# Designing a minibinder for an archaeal Toprim domain-containing protein

Target sequence: MGHSNRSFPSNDRELLEAIDGWIEDVNMLDEGTVILVEGMKDTTALRTLGVVHPIVEVNKGRNMFDLVSDLRSEGCVNLVILTDWDRTGGIIASRIRKACSRLGVDYDLDRRRELSFLVGKWISCVESLPVFISHLDR

Starting binder: SRRRRRMRESLRLFVRIIRLLAGVSSEEARELKKETDEIQEKLVEAKRERASAEVYEKIYKEIQKLLEKVEELVKREAQ

Computed backbone of the complex, before any changes:
């Protein structure tokens, strides 16, 4: 466990509140929002936290242009990109962003940026978020 | 709008239920977690279908009833 903040009882509460705010902000995004993650464990984690938007798992071998085009044809108007905030996840996010730009589909990288800013010191993916929260909420 | 306000209120209470139940592990808690899963499926569908204010109002009332049960359980188990 890489959590080094033993002096954080009030900081832990602020961090928990910020994470709760992040969940609320995500849930309040407009209908037609689809969340893109790397795998099933990310999906499970987001559902465990109460996220209610449709979630689609990115197939790394799939053409991102085809993925975004299919999502647009199904009614998606905003793609929230929540790939891992590591090198590979950043490459995937960039590919999705470029496809969105080419196809004129709105995308959101702010949710990923905000989450990684809050917790990136300790974890690199949404998959780890429920366990991380459980360690803060003791 | 009324639809968005009720939606926001529903989602806030729903996340509170999830957080409260994470701290308990009894058989009663497991039954309430099943109810929570059912409500989550309704919220996911409501978002997907761009559901009406009336749909969110019904879900909100279900969430309020579940929250009461969860708060009572947490209170009893804290004793």

All structures and outcomes here are computed predictions, and none has been tested in an experiment.

## Trial 1: R50->W

Q: What happens when R50, in a binder loop, becomes tryptophan?

A: The design ranks better, and W50 joins the running best. Both side chains lie against target E31, and the broad indole ring may offer a more snug surface. The gain comes even though binder R12 loses its salt bridge to target E24.

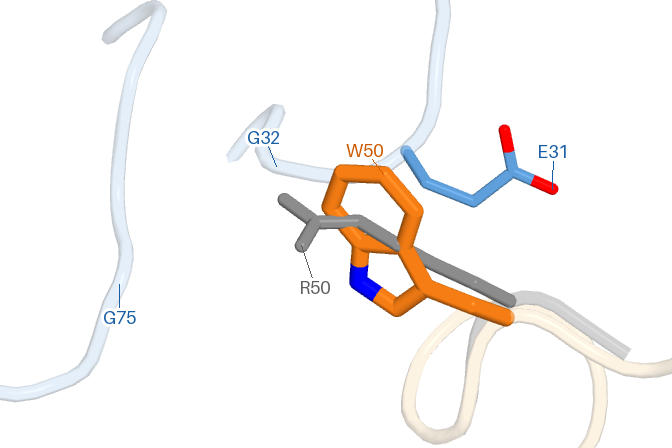
R50->W beside target E31, G32 and G75, with the old side chain gray, the new one orange and target residues blue. Throughout, dashed lines are the polar contacts of just the one model drawn; some don't hold up in repeat predictions, and the text doesn't count them.

## Trial 2: L11->R

Q: How does arginine fare in place of L11, on the binder's first helix?

A: It ranks far worse, with no reliable binding pose predicted. Leucine rests against target N27 and V52. A charged group probably pays too much for giving up water beside that nonpolar valine.

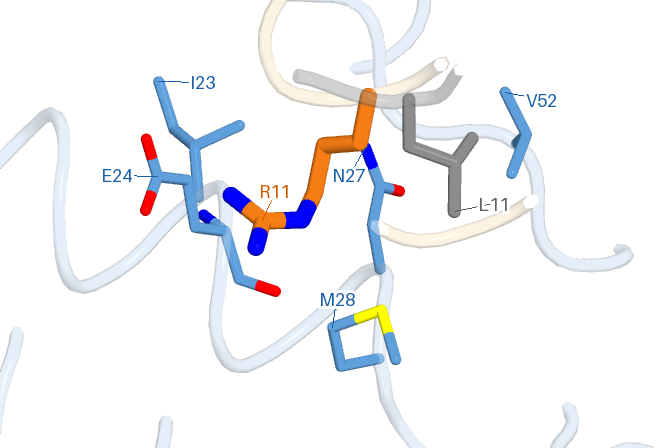
L11->R, overlaid on the earlier pose, near target N27, M28 and V52.

## Trial 3: L11->Y

Q: What about tyrosine at the same position?

A: This ranks far better and becomes the running best. Y11 keeps leucine's contacts with target N27 and V52 and also reaches M28, whose sulfur-containing side chain is a natural partner for an aromatic ring. Elsewhere, binder R8 gains a salt bridge to target E24, R12 recovers its own, and binder K47 now touches target E31. The ring seems to help seat the surrounding interface.

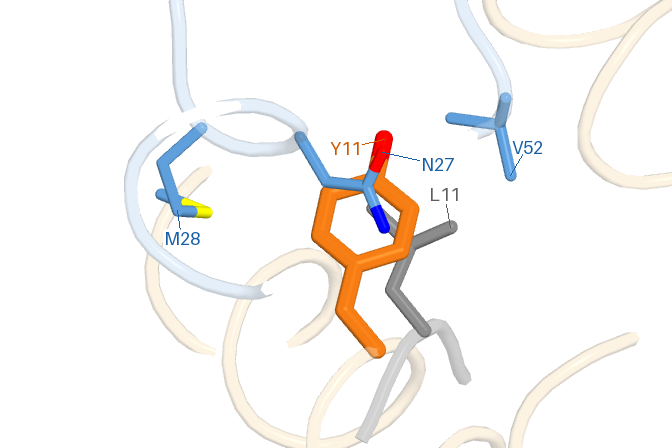
L11->Y with target N27, M28 and V52.

## Trial 4: K47->I

Q: On the binder's second helix, what does replacing K47 with isoleucine do?

A: The result ranks far worse, and the complex cannot be modelled with confidence. Lysine hydrogen-bonds to the backbone of target N27 and L29 while lying against E31, V52 and H53. Isoleucine has no side-chain donor, which probably leaves those backbone oxygens without a partner.

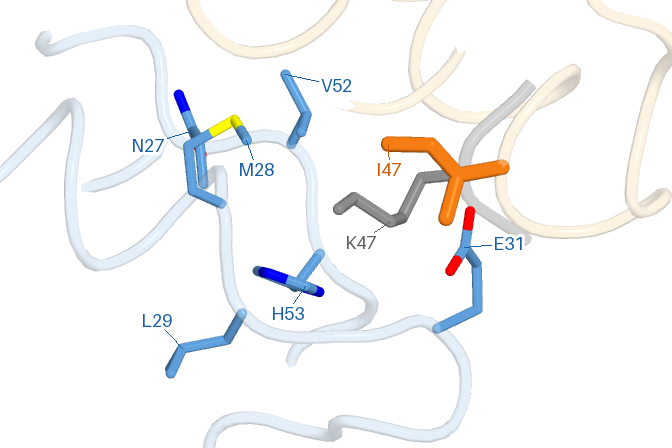
K47->I, overlaid on the earlier pose, near target N27, L29, V52 and H53.

## Trial 5: V44->A

Q: How does the design respond when V44, also on the second helix, shrinks to alanine?

A: It ranks worse. Alanine still touches target V52, as valine does, but binder K47 loses its contact with that residue. Trimming the side chain likely loosens the nonpolar packing around V52.

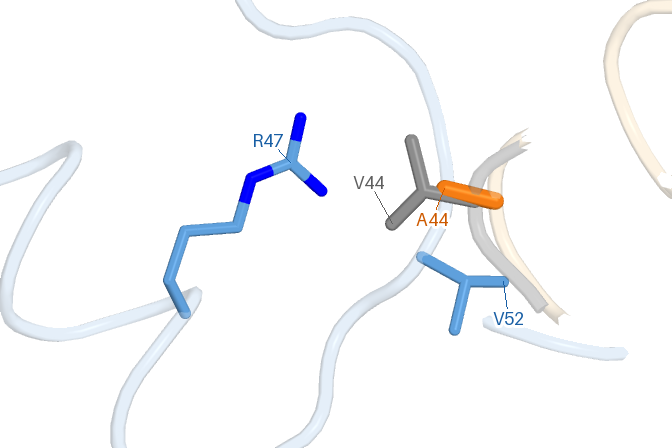
V44->A with target R47 and V52.

## Trial 6: R3->K

Q: Near the start of the first helix, does it matter if binder R3 becomes lysine?

A: The variant ranks about the same, so R3 stays. Either residue forms a salt bridge with target E31, suggesting that both ways of supplying the charge serve. Binder Q40 loses its hydrogen bond to the backbone of target V51, and binder K47 its contact with target V52, at no evident net cost.

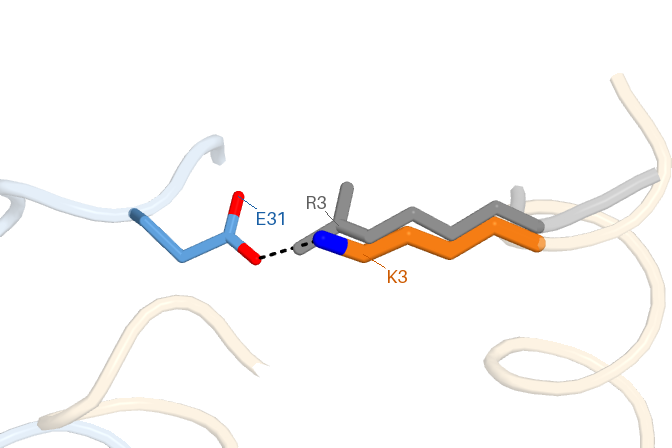
R3->K with target E31.

## Trial 7: R12->M

Q: What follows from swapping R12, on the binder's first helix, for methionine?

A: The mutant ranks far worse and has no dependable predicted pose. Arginine both leans on target E24 and forms a salt bridge with it, and methionine offers length without charge. Lost charge is a plausible cause, though trial 1 improves while losing this very bridge, so the bridge alone may not explain the drop.

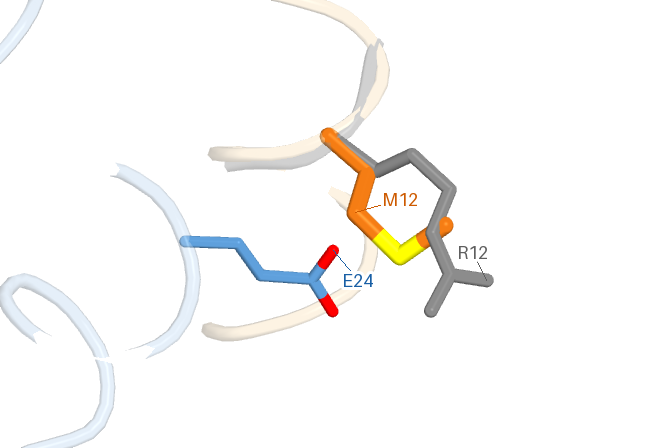
R12->M, overlaid on the earlier pose, beside target E24.

## Trial 8: V44->P

Q: Back at binder position 44, how does proline compare with valine?

A: Proline ranks far worse, leaving the binding pose uncertain. Valine sits against target V52 from within a helix. Proline lacks the backbone NH that helical hydrogen bonding needs, so it may distort the segment that also carries binder L43 and K47, both partners of V52.

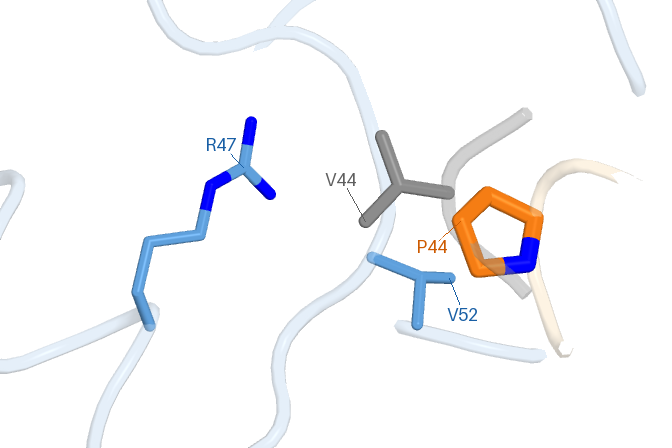
V44->P with target R47 and V52.

## Trial 9: Q40->M

Q: What is the effect of methionine in place of Q40, on the binder's second helix?

A: The ranking is essentially unchanged, and Q40 is kept. Glutamine hydrogen-bonds to the backbone of target R47 and V51, whereas methionine nestles against R47 and G50. The new packing appears to make up for the lost polar bonds.

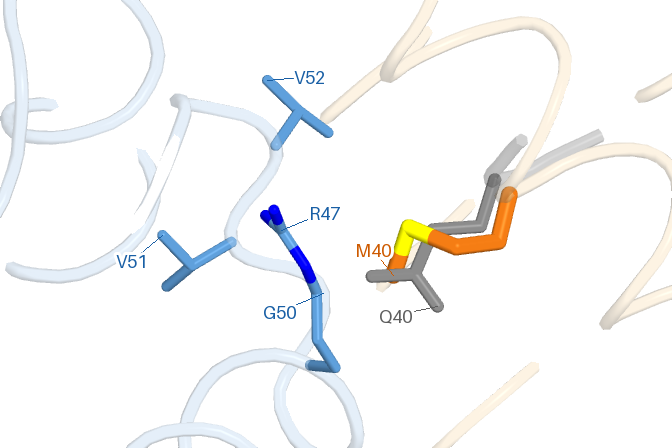
Q40->M with target R47, G50, V51 and V52.

## Trial 10: Y11->T

Q: What happens if binder Y11 becomes threonine?

A: The design ranks far worse. Threonine touches target E24 and N27 but gives up tyrosine's contacts with M28 and V52. Binder R4 also stops resting on M28, and binder R8 loses its salt bridge to E24. Taken with leucine and arginine, this suggests that position 11 needs a large, uncharged side chain, and that a hydroxyl alone is not enough.

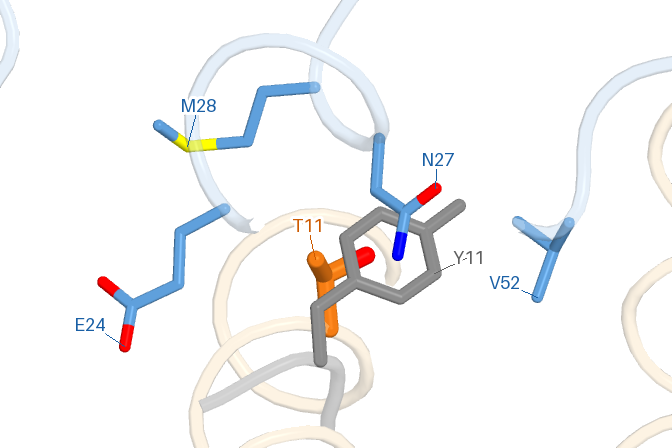
Y11->T with target E24, N27, M28 and V52.

## Trial 11: K47->G

Q: How does glycine do at binder position 47?

A: It ranks far worse, and no trustworthy pose emerges. Without a side chain, the position can neither bond to the backbone of target N27 and L29 nor cover V52 and H53 as lysine does. Glycine may weaken the helix too.

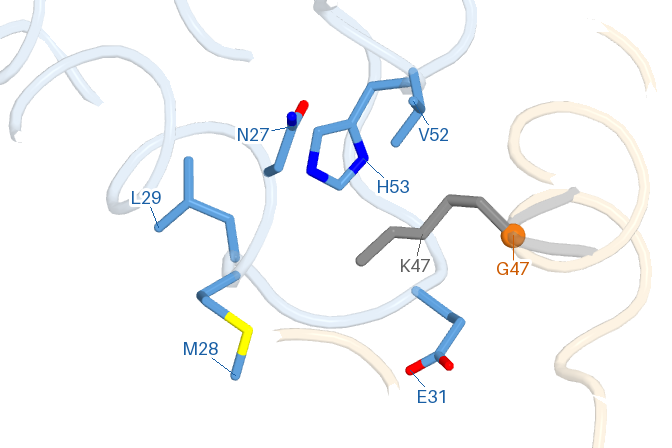
K47->G, overlaid on the earlier pose, near target N27, L29, V52 and H53.

## Trial 12: R8->Y

Q: Where does tyrosine in place of R8, on the binder's first helix, leave the design?

A: It ranks far worse, with no convincing model of the complex. Arginine lies along target E24 and M28 and pairs its charge with E24. A rigid, neutral ring cannot form that salt bridge and may fit poorly in the space.

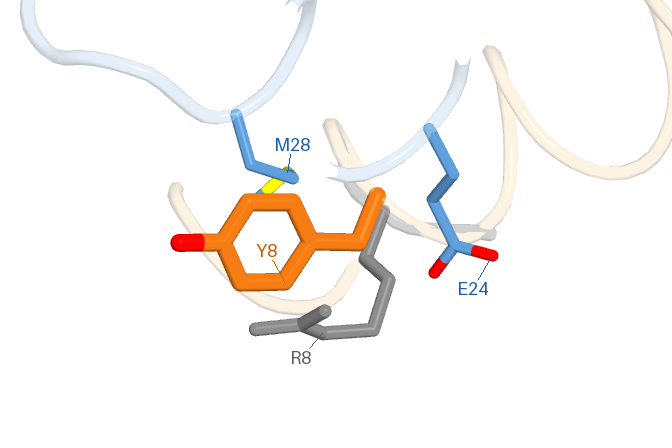
R8->Y, overlaid on the earlier pose, near target E24 and M28.

## Trial 13: K47->F

Q: What does phenylalanine do in place of binder K47?

A: This ranks far worse, and the prediction cannot place the binder reliably. The ring has ample surface for packing, but nothing to replace lysine's hydrogen bonds to the backbone of target N27 and L29. Bulk alone seems insufficient.

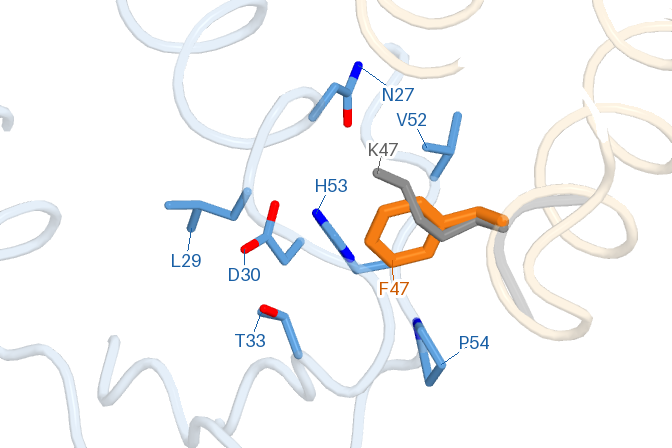
K47->F, overlaid on the earlier pose, near target N27, L29, V52 and H53.

## Trial 14: K47->S

Q: And how does a small polar residue, serine, compare with binder K47?

A: Serine also ranks far worse, with its pose in doubt. Its hydroxyl can donate a hydrogen bond but is probably too close to the helix to reach target N27 and L29. The substitutions here together point to a need for lysine's long reach and charged, hydrogen-bonding tip.

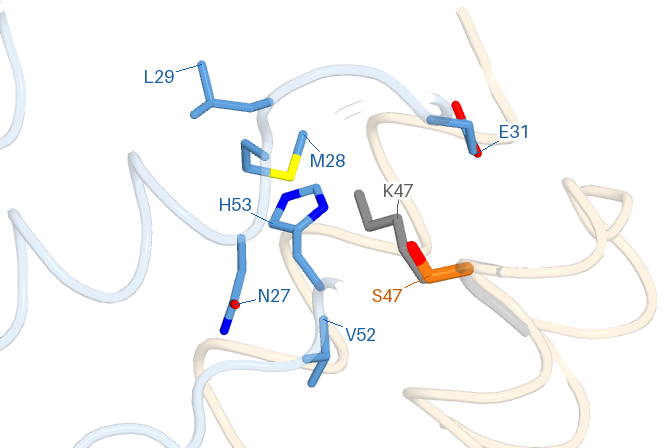
K47->S, overlaid on the earlier pose, near target N27, L29, V52 and H53.

## Trial 15: V15->I

Q: What comes of changing V15, on the binder's first helix, to isoleucine?

A: The mutation ranks better and is carried into the running best. Valine touches only target D20, while isoleucine extends to I23 and E24 as well. The added carbon likely fills space along the target helix, with nonpolar I23 a particularly suitable neighbor.

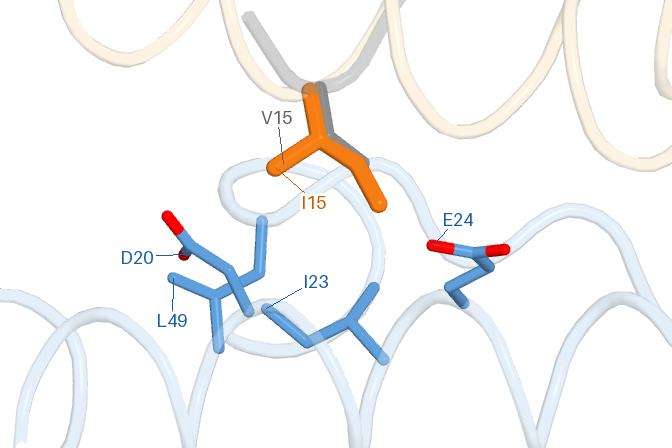
V15->I with target D20, I23, E24 and L49.

## Trial 16: F14->G

Q: Next door, what happens when binder F14 becomes glycine?

A: The variant ranks far worse and yields no credible pose. Phenylalanine lies over target G50, where the lack of a side chain lets a flat ring approach the loop backbone. The mutation removes that cover and may also destabilize the binder's helix.

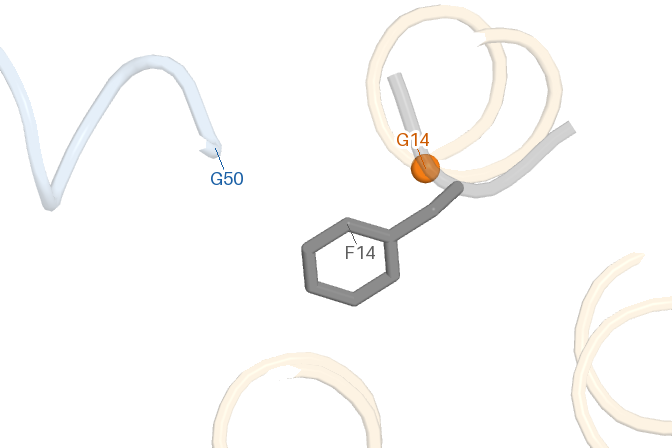
F14->G, overlaid on the earlier pose, beside target G50.

## Trial 17: R19->F

Q: Farther along the first helix, how does phenylalanine fare in place of binder R19?

A: It ranks far worse, without a well-supported pose. Arginine rests against nonpolar target L16 and I133 while forming a salt bridge with D20. Phenylalanine could suit the nonpolar neighbors, but probably leaves the acid poorly partnered.

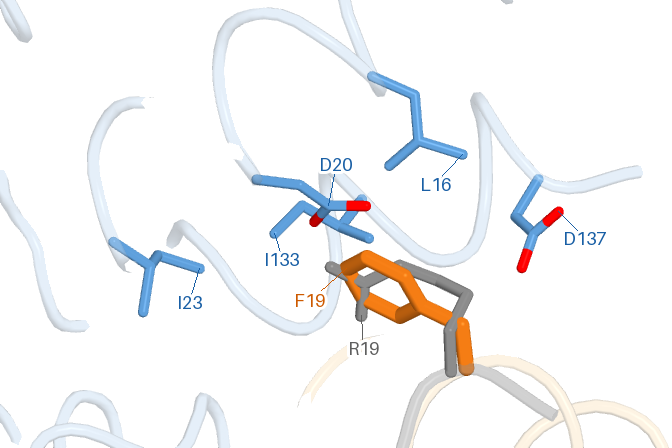
R19->F, overlaid on the earlier pose, near target L16, D20 and I133.

## The final design

The best design overall carries L11->Y/V15->I/R50->W. It ranks far better than the starting binder, and its interface is predicted with confidence.

Final binder: SRRRRRMRESYRLFIRIIRLLAGVSSEEARELKKETDEIQEKLVEAKREWASAEVYEKIYKEIQKLLEKVEELVKREAQ

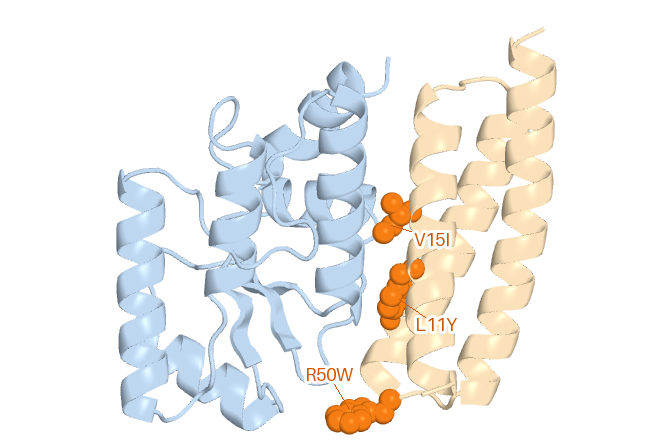
The whole final complex, with the target pale blue, the binder pale orange and the side chains that differ from the start as orange spheres.

## What this target wants from a binder

On the binder's first helix, the predictions favor substantial uncharged side chains: Y11 against target N27, M28 and V52, F14 over G50, and I15 against I23. Around them they favor positive charges, with binder R8 and R12 meeting target E24 and binder R19 meeting D20. At binder position 3, arginine or lysine serves for target E31. Binder R4 pairs with target D30, though it is never varied.

On the second helix, they favor K47 for reaching the backbone of target N27 and L29, and V44, alongside the unvaried L43, for covering target V52. Binder position 40 accepts glutamine or methionine, and loop position 50 prefers tryptophan to arginine.

The changes to avoid, by these predictions, are arginine or threonine at position 11, glycine at 14, alanine or proline at 44, and neutral replacements for R8, R12, R19 or K47.